# Mutational analysis of an antibody Fv designed against a YlbF family regulator

The target is a YlbF family regulator from Clostridiaceae.

Target sequence: MIKVHEKAQELADAMKDNETVVAYREAVKKLEQDEQKKQMVKDFRDLQFAAYNDKMTKGDVSDETRKQMEDLVSVIALNTEVSAYLETEQNFTILFNDIMKVINEAIGVDIIG

Starting Fv, with each chain numbered sequentially: VH: EVQLQESGPGLVKPGGSLSLSCAASGFLLEQYSLSWVRQTPERGLEWVAYIFSLIGLEYAPSTVKGRFTVSRDNAKNTLYLQMNSLTSEDTAVYYCAASRFSDGNAFLYWGQGTLVTVSS VL: DIQMTQSPASLSASVGDRVTITCRASENINDYLAWYQQKPGKSPKLLVYNADKLEEGVPSRFSGSGSGTDFSLTISSLQPEDFATYYCQHTFMPRFTFGSGTKLEIK

Modelled complex:
Amino acid sequence: MIKVHEKAQELADAMKDNETVVAYREAVKKLEQDEQKKQMVKDFRDLQFAAYNDKMTKGDVSDETRKQMEDLVSVIALNTEVSAYLETEQNFTILFNDIMKVINEAIGVDIIG
Amino acid sequence: EVQLQESGPGLVKPGGSLSLSCAASGFLLEQYSLSWVRQTPERGLEWVAYIFSLIGLEYAPSTVKGRFTVSRDNAKNTLYLQMNSLTSEDTAVYYCAASRFSDGNAFLYWGQGTLVTVSS
Amino acid sequence: DIQMTQSPASLSASVGDRVTITCRASENINDYLAWYQQKPGKSPKLLVYNADKLEEGVPSRFSGSGSGTDFSLTISSLQPEDFATYYCQHTFMPRFTFGSGTKLEIK
């Protein structure tokens, strides 16, 4: 119990200084101060959900959702802080999933899938 | 060493199909938006497929829409292009390429190119 | 789709010359414009992104400028290895378009 907790703290300390985590944390800070940019991220996430729902219910993303995402992405591309937030969030998610994969393989259980 | 490498050259008859692959090493394809670009002396460079990394949503120009399908396999770090209903106008050198927002969506990494010939 | 008009189509110059290649977008693309160099039998190589940002490892004699619709690539003192074809591309995703290219030849 104590040993597992100590190793978890060591992992957290390594992640804190990791360049992917640092970039994501800095992008979050810049976004938190601008309600318009936060709304753009929310709109993007809403369209991500719509695309996922189309795939689950229709077998593919609808032309309407593709068009809406195309239009939103051209606006997002003009906003450096929103673009940086989305990119760094994705890179953080990839890192986190890789860490979870290492843990799952080591303990011999696939808890997430 | 960052590298993208397309499958070898292909020869196919009009109306036929061909699948290209592009293997990445030295970086994770999942972190990048991915493109297929073709080139001929007459038409120059033309993108023919794009996967937007943040959502995995694919786009294609009207010239190939419905005939070309782009996909990726993150576990194999490999990009694919399925080309159907090919005509002589599809004869070109095909490149895969990678881009991201921090590079202004410019195509930073390119494969070496693979020749696709559509000829009777 | 945004059209990219590149000029000139070909250019002859001597080593040491200053050359400028231009590219015009049919719509405002802000600074989402890239320049590539391609030598025969090779894939394109990124030189400039976001109109004026030089990619790492690219010699400082290359520079890009412009915004909105009018862009240029300048080589301040042409070297023998610079003889190649140059392409502009808008990077205003998702529907990318390339210019028709400028072939730079030794005089």

All structures and outcomes described here are computational predictions, and none has been measured.

## 1. VH E58D and VL Y32L

Carrying VH E58D and VL Y32L, the binder is predicted to bind far better than the starting template. In CDR-H2, the shorter acid keeps the salt bridge and backbone hydrogen bond to target R66. In CDR-L1, leucine still packs against target A77 and L78 but lacks tyrosine's hydrogen bond to the A77 backbone. These contacts do not explain the gain, and neither mutation can be credited alone. Both enter the template.

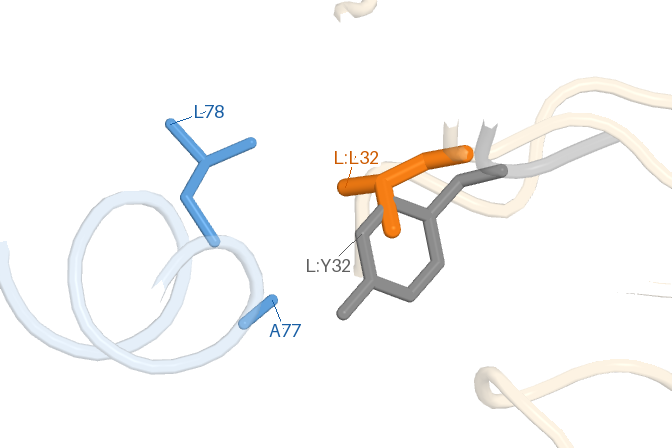
VL Y32L beside target A77 and L78, with the old side chain gray, the new one orange and target residues blue. In every panel, a dashed line is a polar contact in that particular model; only those that persist from model to model count as bonds in the text.

## 2. VH Q31V and D58Y

The binder bearing VH Q31V and D58Y is expected to stick to the target far worse than the template. Previously, VH Q31 (CDR-H1) rested against target N91, and VH D58 paired with target R66. The mutant cannot be placed reliably, so the loss of polar partners is only a possible cause.

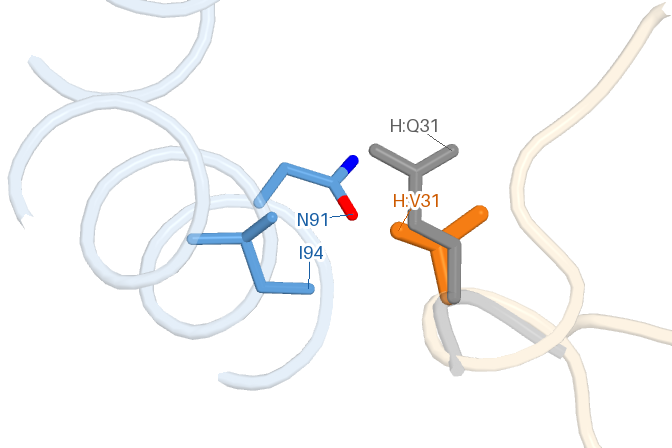
VH Q31V with target N91 and I94.

## 3. VH D58E, Y59F and S102N

With VH D58E, Y59F and S102N, the modelled binder holds the target less firmly. VH F59 packs against target E70, but VH E58 loses the salt bridge to target R66. In CDR-H3, N102 keeps the backbone hydrogen bond to target E87 without serine's additional bond. Either polar loss could contribute.

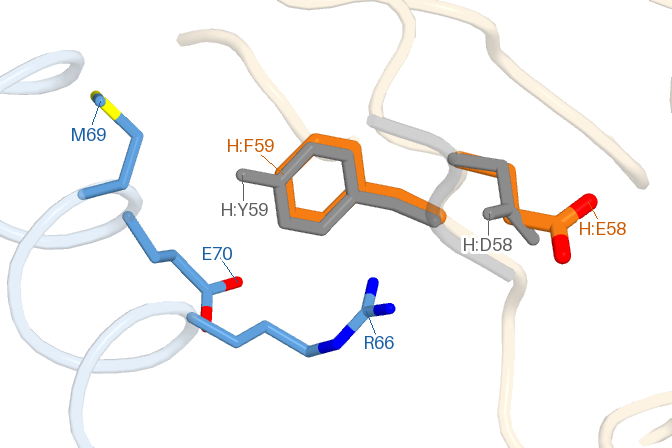
VH D58E and Y59F with target R66, M69 and E70.

## 4. VL M93R

Carrying VL M93R, the binder is predicted to bind much like the template. This CDR-L3 methionine only grazes target V73, S74 and A77. Arginine lies against target E70 without forming a salt bridge, which may be why the added charge brings no clear benefit. The template is unchanged.

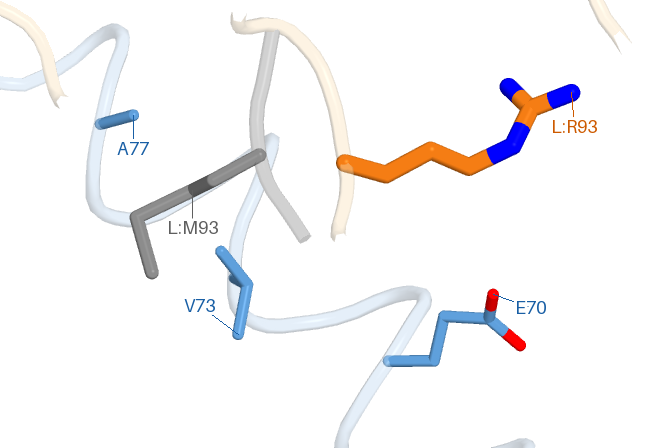
VL M93R with target E70, V73 and A77.

## 5. VH F101L

The binder bearing VH F101L is computed to stick better than the template. In CDR-H3, phenylalanine packed against target S83 and E87. Leucine retains S83 and the backbone hydrogen bond to E87 while reaching target A77 and L86, suggesting that a branched aliphatic side chain fits this helical surface better. Elsewhere, VL N50 gains a hydrogen bond to the target A77 backbone, and VH D58 loses its salt bridge. The mutant becomes the template.

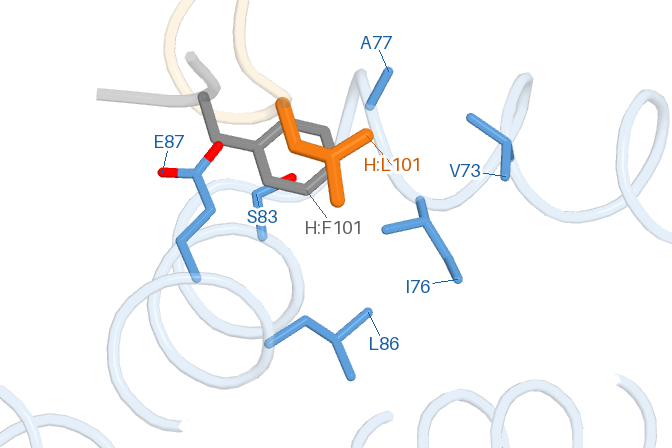
VH F101L among target V73, I76, A77, S83, L86 and E87.

## 6. VL M93R with VH L101 in place

With VL M93R on the updated template, the predicted hold is weaker. Methionine now packs against target E70 and V73, whereas arginine keeps only E70. VH L101 also loses target L86, and VL N50 loses target A77 and L78. Methionine may be costlier to replace here than in mutant 4 because it is more engaged.

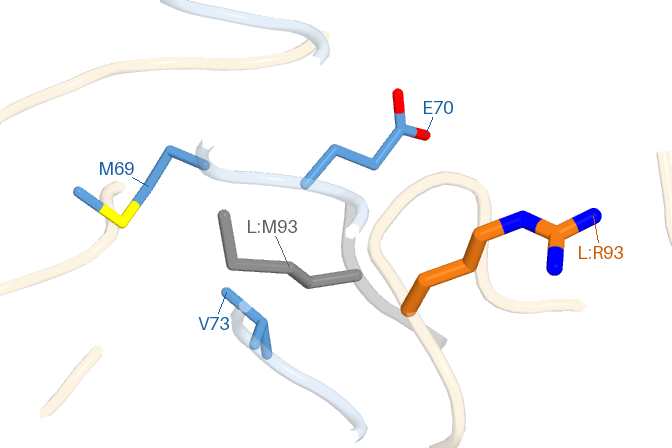
VL M93R with target M69, E70 and V73.

## 7. VH N105Y

Carrying VH N105Y, the binder is expected to bind worse than the template. Tyrosine turns a marginal CDR-H3 contact into packing against target V73. However, VH L101 loses its backbone hydrogen bond to target E87, while VH L54 and I55 lose target L86 and F44, respectively. The larger ring may displace these established contacts.

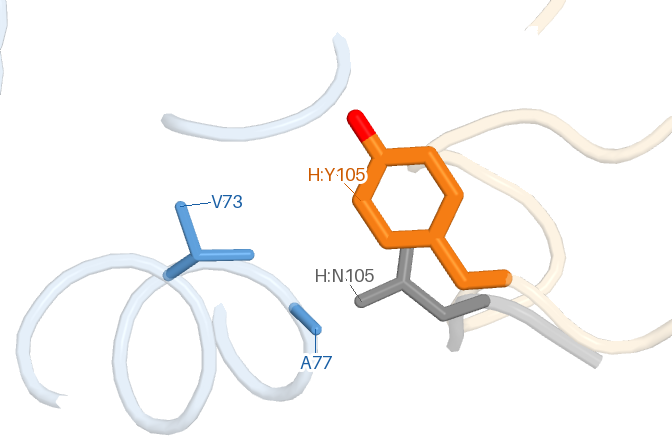
VH N105Y with target V73 and A77.

## 8. VH G56D and VL P94F

The binder bearing VH G56D and VL P94F sticks worse than the template in the prediction. In CDR-H2, aspartate makes a backbone hydrogen bond to target K55, where glycine had no stable contact, but forms no salt bridge. In CDR-L3, phenylalanine meets target E70, as proline did. These side chains seem to add little, while VH L101 loses target A77.

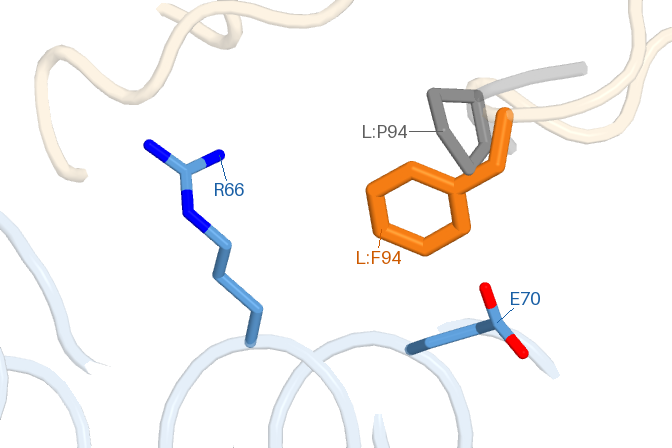
VL P94F with target R66 and E70.

## 9. VH L28T, VL F92Y and VL M93K

With VH L28T, VL F92Y and VL M93K, the computed hold is far weaker. VH T28 gives up a faint contact with target I94. VL Y92 keeps target S74 but loses E70, and VL K93 merely brushes E70 and leaves V73. Reduced CDR-L3 packing is a plausible cause, although the mutations are not separated.

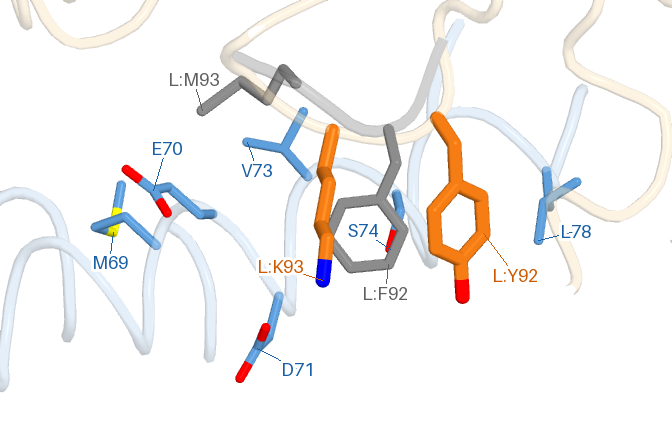
VL F92Y and M93K with target M69, E70, D71, V73, S74 and L78.

## 10. VH L28D

Carrying VH L28D, the binder has about the same predicted affinity as the template, which is retained. Both side chains only skim target I94, so this CDR-H1 position appears peripheral enough to tolerate a charge.

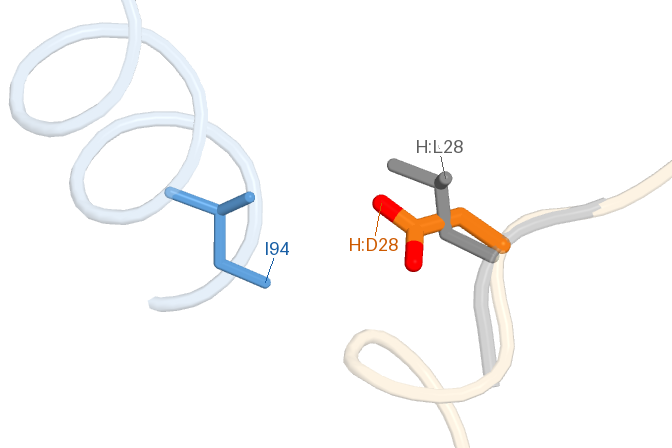
VH L28D with target I94.

## 11. VL D31K and M93R

The binder bearing VL D31K and M93R is predicted to stick less well than the template. The CDR-L1 charge reversal removes a glancing contact with target L78. VL R93 again keeps target E70 and loses V73, and VL N50 again disengages. The resemblance to mutant 6 suggests that the lysine does not offset the arginine's cost.

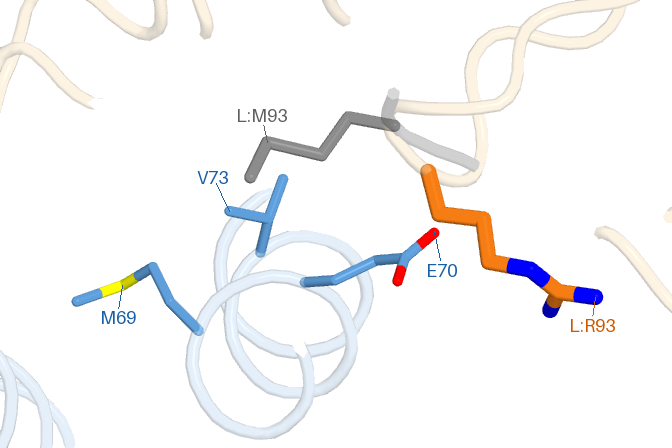
VL M93R beside target M69, E70 and V73.

## 12. VH S53D and G104R

With VH S53D and G104R, the modelled binder holds the target much less firmly. In CDR-H3, glycine scarcely reached target A77, whereas arginine packs there and hydrogen-bonds to its backbone and to target T80. Yet VH D53 (CDR-H2) and L101 lose their backbone hydrogen bonds to target Q90 and E87, respectively. These losses may outweigh the new bonds.

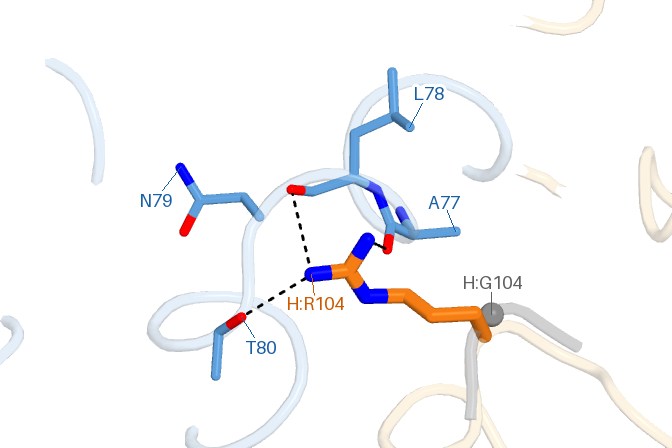
VH G104R with target A77, L78, N79 and T80.

## 13. VH L54W and Y59E

Carrying VH L54W and Y59E in CDR-H2, the binder is expected to bind worse. Tryptophan keeps leucine's contacts with target F44, Q48, L86 and Q90 and adds E87. Glutamate forms a salt bridge with target R66, which tyrosine only grazed. The cost may lie nearby, as VH S53, I55 and L101 lose target Q90, F44 and A77, respectively.

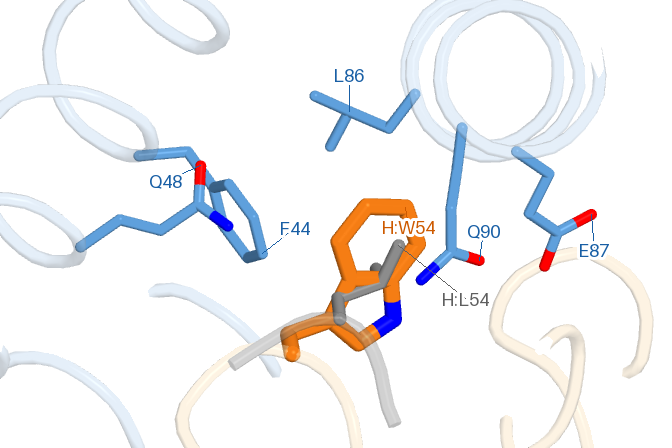
VH L54W with target F44, Q48, L86, E87 and Q90.

## 14. VH G56D, VL M93R and VL P94F

The binder bearing VH G56D, VL M93R and VL P94F is predicted to stick better than the template. VH D56 now forms a salt bridge with target K55. VL R93 keeps target E70 and trades V73 for a salt bridge to D71 and a backbone hydrogen bond to S74. VL F94 extends beyond proline's E70 contact to target M69 and V73.

Split between mutants 6 and 8, these mutations were unfavorable. Together they appear to cooperate, perhaps because phenylalanine covers the hydrophobic surface that methionine vacates. All three are carried forward.

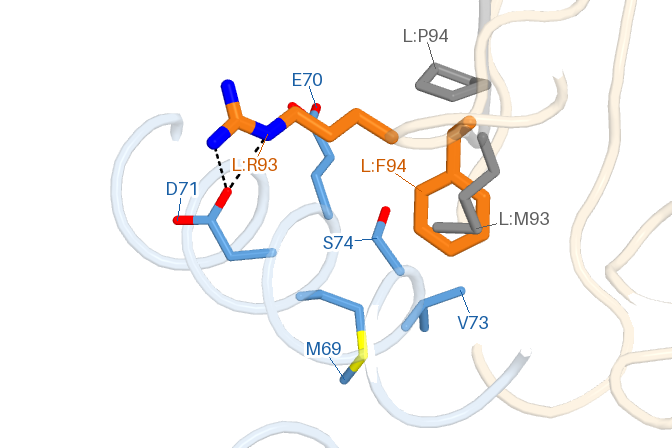
VL M93R and P94F with target M69, E70, D71, V73 and S74.

## 15. VH L54Y, VH I55T and VL R93H

With VH L54Y, VH I55T and VL R93H, the computed hold is about as firm, and the template stands. VH Y54 adds packing against target L86 and a hydrogen bond to the E87 backbone, while the smaller, polar VH T55 loses close packing with target F44, Q48 and M69. VL H93 replaces the salt bridge to target D71 with a hydrogen bond. Gains and losses may cancel.

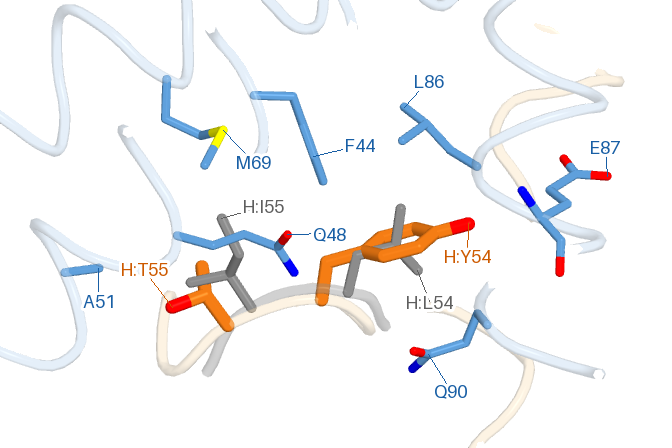
VH L54Y and I55T with target F44, Q48, A51, M69, L86, E87 and Q90.

## Final design and target preferences

Mutant 14 is the best design and is predicted to bind far better than the starting Fv. It carries VH G56D, E58D and F101L, and VL Y32L, M93R and P94F.

Final sequence: VH: EVQLQESGPGLVKPGGSLSLSCAASGFLLEQYSLSWVRQTPERGLEWVAYIFSLIDLDYAPSTVKGRFTVSRDNAKNTLYLQMNSLTSEDTAVYYCAASRLSDGNAFLYWGQGTLVTVSS VL: DIQMTQSPASLSASVGDRVTITCRASENINDLLAWYQQKPGKSPKLLVYNADKLEEGVPSRFSGSGSGTDFSLTISSLQPEDFATYYCQHTFRFRFTFGSGTKLEIK

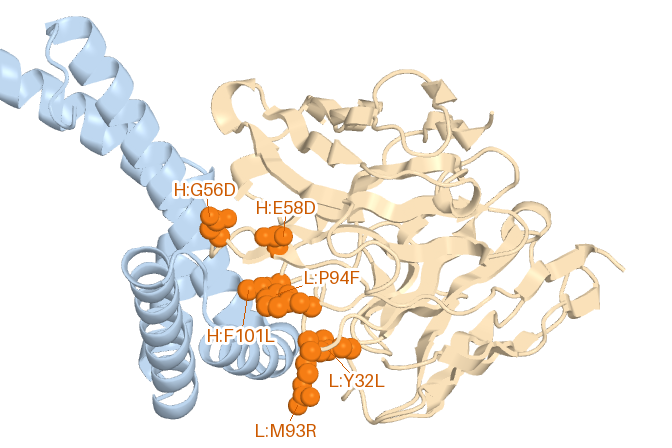
The final complex, with the target pale blue, the binder pale orange and side chains that differ from the start as orange spheres.

The predictions favor hydrophobic coverage of the target's helices. VH F52, L54 and I55 gather around target F44, VL F94 covers target M69 and V73, and leucines at VH 101 and VL 32 meet target A77. Around this packing, they favor complementary charges: VH D56 for target K55, VL R93 for target D71 and VL R95 for target E70. VH D56, VL R93 and VL F94 are favored as a set. Backbone hydrogen bonds from VH S53, L54, D58 and L101 to target Q90, Q48, R66 and E87, respectively, complete the main contacts.

The predictions disfavor mutants that thin CDR-L3 packing, or that introduce bulky residues such as VH Y105 at the expense of existing backbone hydrogen bonds. A new contact is best judged alongside what neighboring residues lose.